A nanobody against an archaeal UspA domain protein

We start with a nanobody of 112 residues, modelled against a helix of its target and the loop and strand that follow. The target is a UspA domain-containing protein from Euryarchaeota, possibly just one domain of it. Every structure and binding effect here is a computed estimate that only experiment could confirm.

The target sequence: MRLFNNILVAIDGSDAGERAFLRAVEEARVWDARLHIICVVETGLFSSLPADNTVELMYGVLGREGQESLDKAKLAAAAKGVSSSTHMKQGHAGSEIVALAEQERADLIVVGSHGKSKTDRILIGSVSTFVITHSRVTTMVVRS

The starting nanobody: EVQLVESGGGLVQAGGSLRLSCVASGIDFSKSVMAWYRQPPGNERDWVATILGKYTLYADSVKGRFTVSRDNAKNTLYLQMNSLEPEDTATYYCWDADNNIWGQGTLVTVSS

The two are predicted to dock like this:
């Protein structure tokens, strides 16, 4: 009997995100589950700067880098026999993860314990905390 | 209506070469992750190679001997197999990982 059928994993280019991705692939393989991979470009990154062409260029670069990460993740999942779909979103990372989980009817959300902030003293970062507190979906927080 | 059809399998002597093809119909595979898997007689299906756009990955056992490629205009996936060994004997399958669709396979037999 399959415990999970629809798994959503968030990636952000960090080591914790990579570990979460690898764990989500293994869970999808074990349960023969569908895997959804989300990357979110946070729209507040440059909100204190004047809106101009430089800010738009920076969001463009971040979007292309995110798409490359999603492409490589999809390739790696397929090498493990896992079929997957990728999703690029813009906005608040926690909100977009929860929204996509609801939209795709995910029954497991997999996130890293923290994002690109690499402080040893943070047990659970703001994105994973948001997901845990704002979603009823079973959530796996993958730690180092 | 969606089909993947492999061809190009056969009997080949060790050290020889063979080119497999996988023709897709009913799907736009240009944006899909496509893969080759193989199933040796009496064994489980093993990963061989994966391709998405310009990115490729290979199993260690075939690196340097096998090359995966695609022709999007012909909606065809290829596997060029060089320096074949008896251990490469298997039924070879193409797989559209995005749509989770498998071909029916083509048998490759490598004799000593």
């Amino acid at each position: 009997m399959r415990l999970f059928n629809n798994i959503l994993v968030a990636i952000d280019g960090s080591d914790a995100g990579e570990r979460a991705f690898l764990r989500a692939v293994e869970e999808a393989r074990v349960w023969d589950a569908r895997l959804h991979i989300i990357c979110v470009v946070e729209t507040g990154l440059f909100s204190s700067l004047p809106a101009d062409n430089t800010v738009e260029l920076m969001y463009g670069v971040l979007g292309r880098e995110g798409q490359e990460s999603l492409d490589k993740a999809k390739l790696a999942a397929a090498a493990k026999g896992v079929s997957s779909s990728t999703h690029m979103k813009q906005g608040h990372a926690g909100s977009e993860i929860v929204a996509l989980a609801e939209q795709e009817r995910a029954d497991l959300i997999v996130v890293g314990s923290h994002g690109k902030s690499k402080t040893d003293r943070i047990l659970i970062g703001s994105v994973s905390t948001f997901v845990i507190t704002h979603s009823r979906v079973t959530t796996m927080v993958v730690r180092s | 209506e969606v089909q993947l059809v492999e061809s190009g399998g056969g009997l080949v002597q060790a050290g020889g070469s063979l080119r497999l093809s996988c023709v897709a119909s009913g799907i736009d595979f240009s944006k899909s992750v496509m893969a080759w898997y193989r199933q040796p007689p009496g064994n489980e299906r093993d990963w061989v190679a994966t391709i998405l756009g310009k990115y490729t990955l290979y199993a260690d056992s075939v690196k340097g001997r096998f090359t995966v490629s695609r022709d999007n205009a012909k909606n065809t996936l290829y596997l060029q197999m060089n320096s074949l060994e008896p251990e490469d004997t298997a039924t070879y399958y193409c797989w559209d990982a995005d749509n989770n669709i498998w071909g029916q396979g083509t048998l490759v037999t490598v004799s000593s």

Numbering runs sequentially along each chain and follows no antibody scheme. From the binder's CDR2, T50 and L57 rest on target L75, L52 on D71, and Y55 on D71 and K72. In CDR1, V33 lies against target K74, L75 and A78. From the framework, W47 covers target A79, and Y37 hydrogen bonds to the backbone of A78 and G81. In CDR3, W95 lies across target A78, G81, V82 and S83, A97 makes a backbone hydrogen bond to S83, and D98 forms a salt bridge with K74. Each mutant is compared with the best design so far, our baseline, and mutations always refer to the binder.

Let's begin in CDR3. With D98T, the complex is predicted to form far less readily. Aspartate pairs its negative charge with target K74, which the neutral threonine cannot do. The mutant has no reliable placement on the target, suggesting that this charge pair helps anchor the binder.

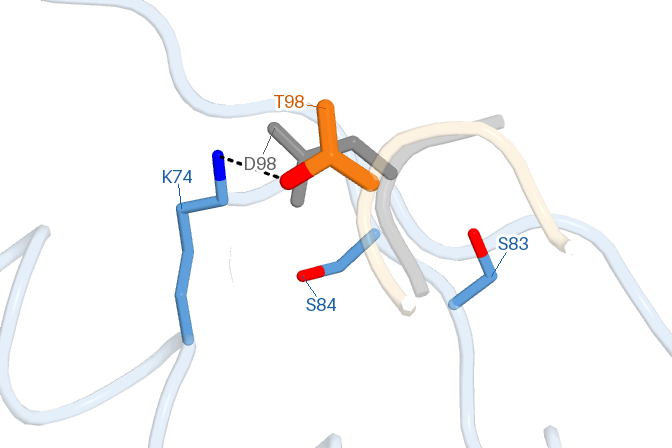
D98T near target K74, S83 and S84, with the old side chain in gray, the new one in orange and target residues in blue. Throughout, dashed lines are the polar contacts of just the one model drawn; the text goes by what most predictions agree on, which may be fewer bonds.

For D28I, in CDR1, the predicted effect on binding is a large loss. The aspartate has no consistent contact with the target, yet with isoleucine the complex can no longer be modelled with confidence. The contacts don't explain this one.

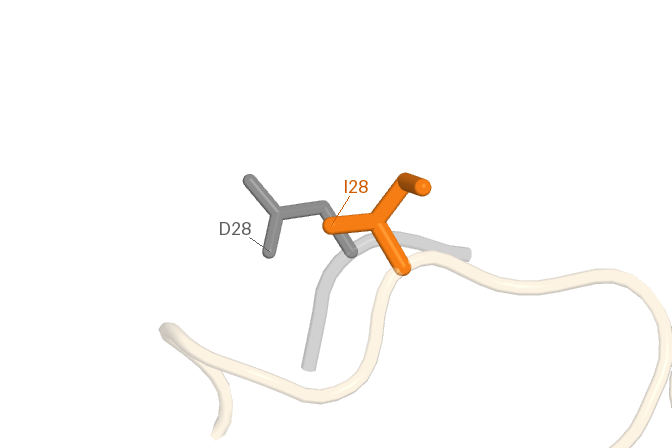
D28I, with no target residue close enough to be drawn.

Applied to this binder, L52F+A97L is predicted to be very detrimental. In the baseline, L52 in CDR2 leans on target D71, and A97 in CDR3 bonds through its backbone to target S83. Both side chains grow, and no dependable binding arrangement emerges. Crowding is plausible, but we cannot assign it to either mutation.

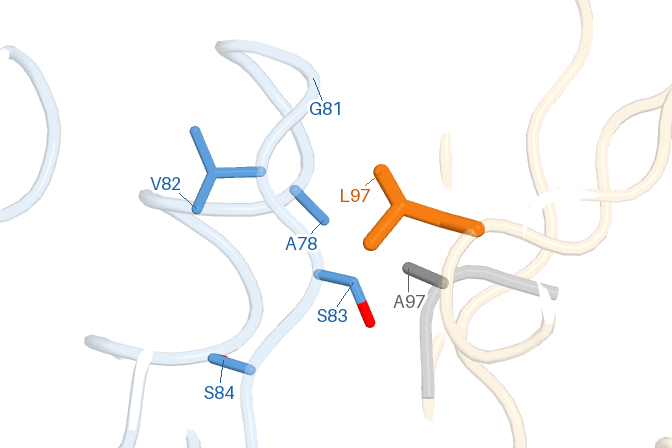
A97L beside target A78, G81, V82, S83 and S84.

Versus the baseline, D98Y is expected to bind worse. The salt bridge to target K74 is gone, and the binder sits differently, with the tyrosine against target L45 and K116 and hydrogen bonded to K116. These new contacts apparently do not make up for the original arrangement.

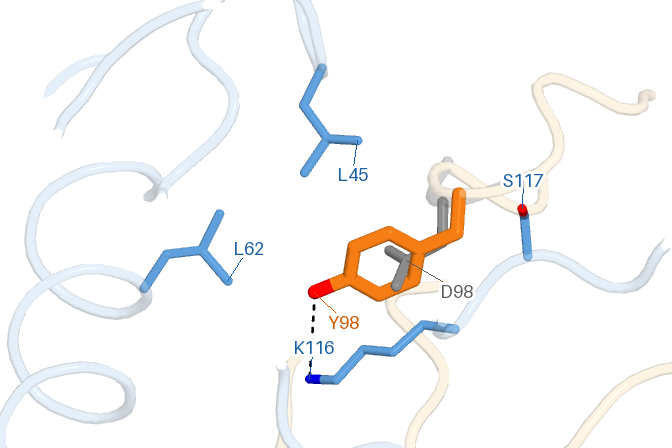
D98Y with target L45, L62, K116 and S117, the old binder laid onto the new pose.

The pair V33T+D98T renders the modelled binder much less sticky. It puts a hydroxyl where valine meets target K74, L75 and A78, and it removes the charge facing K74. The binder finds no settled position. Since D98T does that alone, we learn little about V33T.

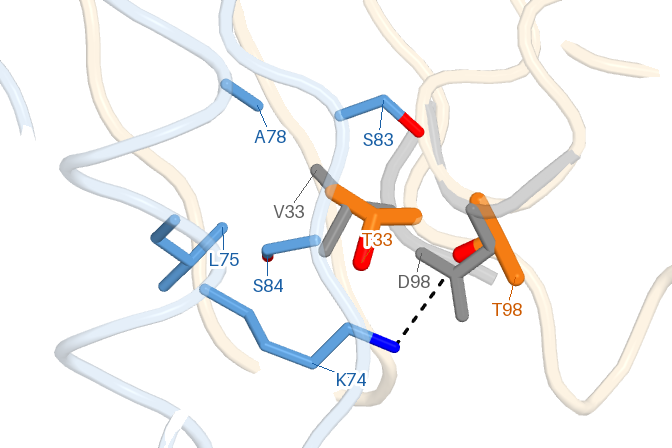
V33T and D98T with target K74, L75, A78, S83 and S84.

When T50S+D98T is introduced, predicted binding declines steeply. Serine lacks the methyl group of T50, the CDR2 residue resting on target L75, and again the placement is uncertain. The missing salt bridge could account for it all, so T50S cannot be judged here.

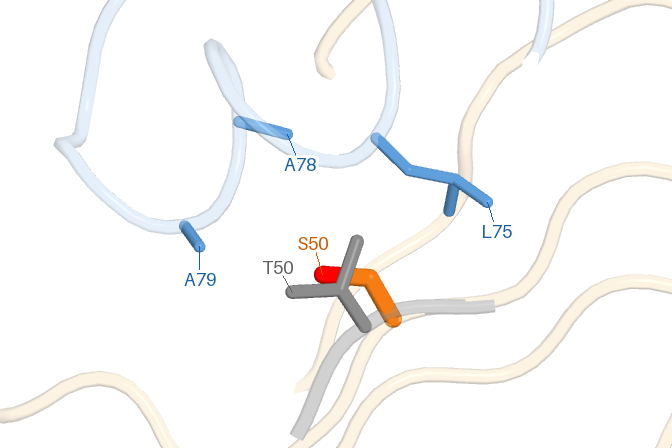
T50S facing target L75, A78 and A79.

With Y55I, in CDR2, the complex is predicted to form less readily. The tyrosine lies against target D71 and K72, whereas isoleucine contacts L75 instead. A broad ring with a polar tip probably suits those charged helix residues better than a shorter, purely hydrocarbon group.

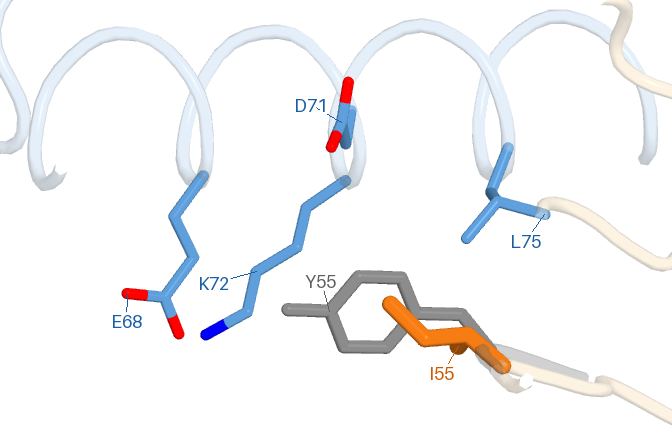
Y55I with target E68, D71, K72 and L75.

For D98K, the computed verdict is a large loss of binding. The partner of target K74 now carries the same positive charge as K74 itself, and no convincing complex results. Repulsion may contribute, although the neutral replacements suggest that losing the acid is damaging enough.

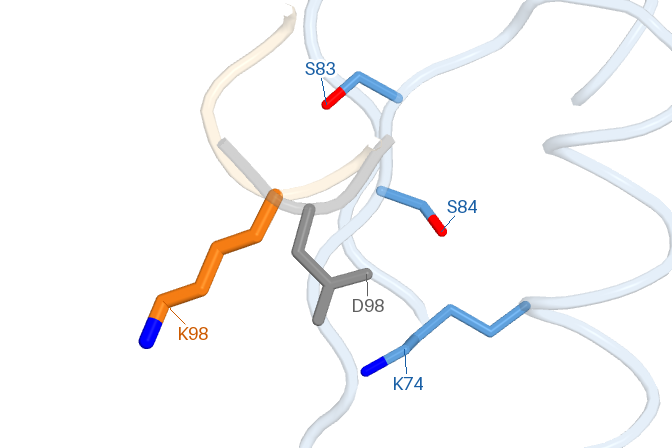
D98K with target K74, S83 and S84, the mutant laid onto the earlier design's pose.

In CDR3, W95K is predicted to be highly detrimental to binding. Tryptophan spreads its flat ring over target A78, G81, V82 and S83, where the helix runs into a loop. With lysine, the binder has no well-defined place to sit. A thin, flexible, charged chain is presumably a poor cover for this uncharged patch.

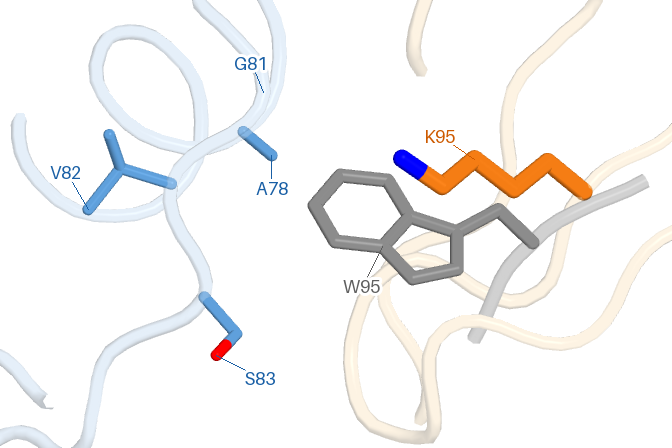
W95K over target A78, G81, V82 and S83.

Compared with the baseline, V33T alone is expected to bind better. Valine makes nonpolar contact with target K74, L75 and A78. Threonine keeps much the same branched shape, but hydrogen bonds to K74, and binder Y55 now reaches target L75 as well. A small side chain with some polarity seems to suit this spot between a lysine and a leucine. V33T is carried forward into the new baseline.

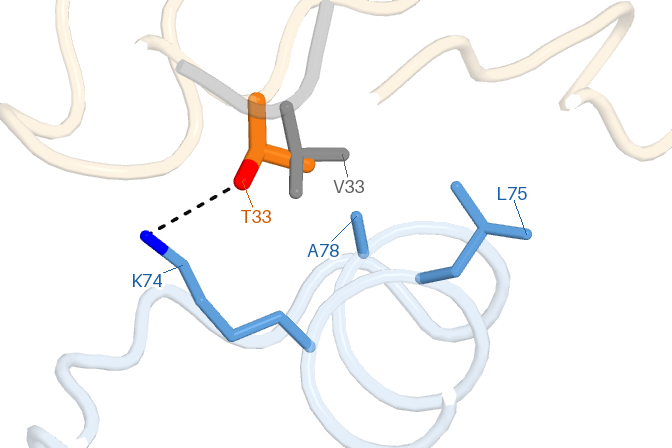
V33T with target K74, L75 and A78.

On that background, T33S+N100D leaves the binder far less sticky in the prediction. The hydrogen bond from T33 to target K74 gives way to a glancing contact from serine. In CDR3, residue 100 rests against target S83 both before and after. The weakened contact at 33 is the visible change, but the new negative charge at 100 could also matter.

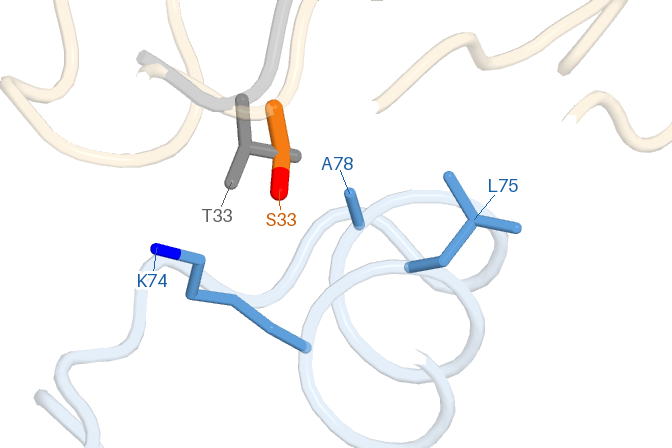
T33S with target K74, L75 and A78.

When L52G goes into the baseline, predicted binding holds about steady. Here the leucine lies against target D71, K74 and L75, while glycine only grazes L75. So a whole side chain can go at little apparent cost, suggesting that leucine contributes less than its contacts imply. With no gain, we keep the baseline as it is.

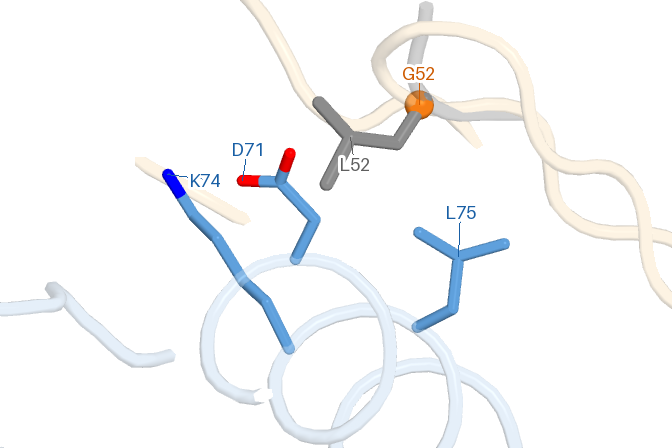
L52G with target D71, K74 and L75.

With T50Y, the modelled complex forms far less readily. A compact threonine against target L75 becomes a large aromatic residue, and the binder cannot be placed reliably. There is probably too little room between this part of CDR2 and the helix.

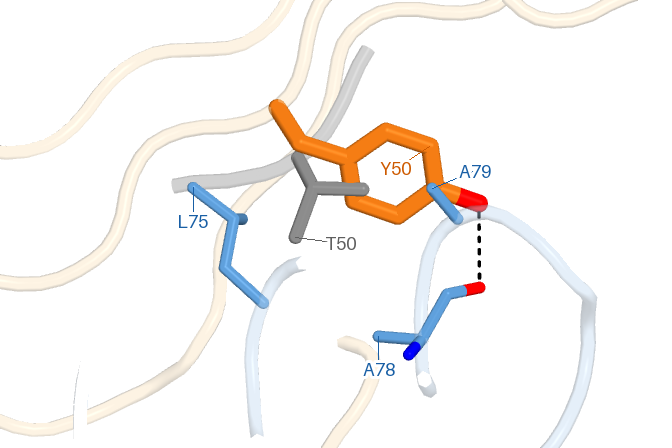
T50Y facing target L75, A78 and A79.

The prediction for T50I+D98Q is a large loss of binding. T50 contacts target L75, while D98 in this baseline has both its salt bridge to K74 and a backbone hydrogen bond to target R34. The mutant has no trustworthy bound position. Isoleucine adds bulk and glutamine removes the charge, and either could be responsible.

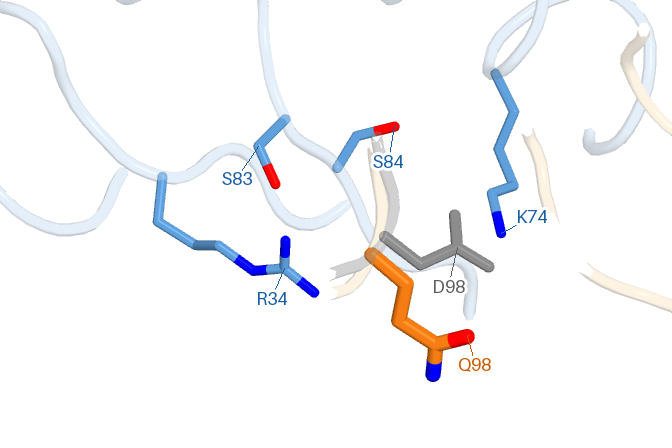
D98Q with target R34, K74, S83 and S84, the mutant laid onto the earlier design's pose.

Applied to the baseline, T50M is predicted to be strongly detrimental. Methionine might seem a natural replacement for threonine next to target L75, since it is hydrophobic and flexible. But it is also longer, and no clear binding mode survives. As with tyrosine, size is the likely problem.

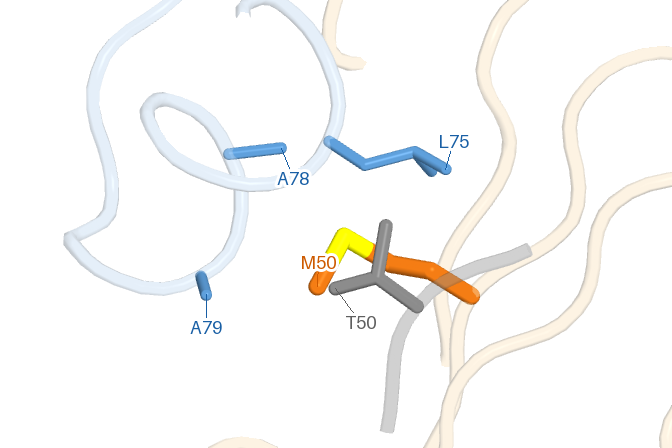
T50M facing target L75, A78 and A79.

Against the baseline, T50S+L52Q is expected to bind better. Where threonine rests on target L75, serine just brushes L75, A78 and A79. Glutamine at 52 keeps the leucine's contacts with target D71 and L75, but not K74. Meanwhile binder T33 now nestles against K74 and L75. Less bulk at 50 may let the surfaces settle together, and an amide may suit the acidic D71, though neither mutation is tested alone. Both join V33T in the baseline.

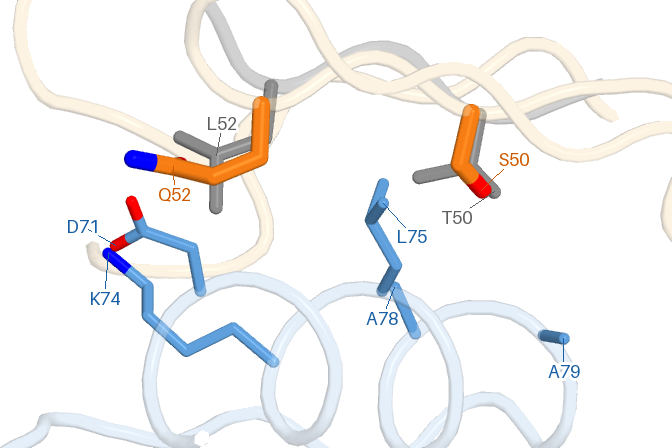
T50S and L52Q with target D71, K74, L75, A78 and A79.

T33P makes the binder much less sticky, as computed. Threonine's contacts with target K74 and L75 give way to a complex with no dependable geometry. Proline removes the hydroxyl and constrains the backbone. Since valine also lacks a hydroxyl and still sits on the target, distortion of CDR1 is the likelier cause.

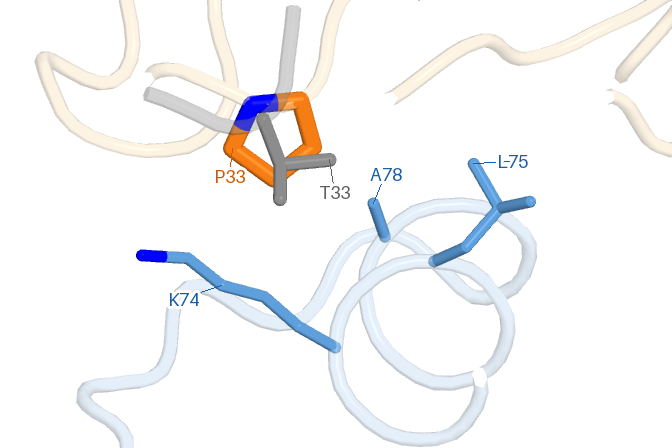
T33P with target K74, L75 and A78.

The best design overall is therefore V33T+T50S+L52Q. It is predicted to bind far better than the starting nanobody, and its interface is modelled with confidence.

Its sequence: EVQLVESGGGLVQAGGSLRLSCVASGIDFSKSTMAWYRQPPGNERDWVASIQGKYTLYADSVKGRFTVSRDNAKNTLYLQMNSLEPEDTATYYCWDADNNIWGQGTLVTVSS

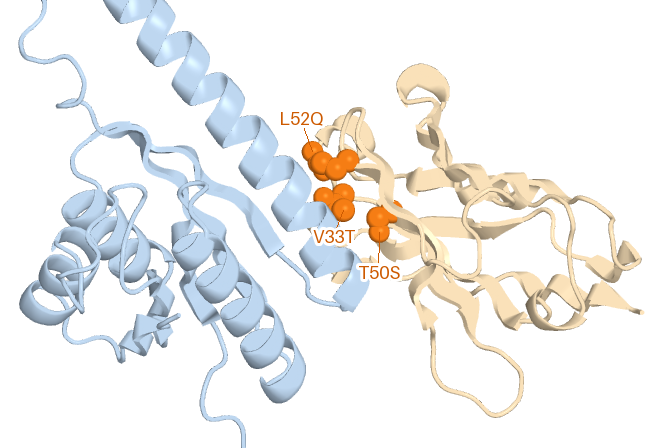
The whole final complex, with the target in pale blue, the binder in pale orange and the side chains that differ from the start as orange spheres.

So what does this target want? The predictions favor a binder that covers the target helix from D71 to A79 and continues along the loop to S83. They favor aspartate at binder position 98 to pair with target K74, tryptophan at 95 over the end of the helix, and tyrosine at 55 against D71, K72 and L75. Binder Y37, W47 and L57 complete the interface, though they are never varied, along with A97 and N100, which are changed only in pairs.

Around target K74 and L75, the predictions favor threonine at binder position 33 and a small residue at 50. Position 52 is more forgiving, tolerating glycine, and the preferred combination is glutamine there with serine at 50. They argue against removing the charge at 98, long or bulky side chains at 50, proline at 33, and trading the rings at 55 and 95 for isoleucine and lysine. They also warn against isoleucine at 28, a reminder that a residue can matter without a steady contact to the target.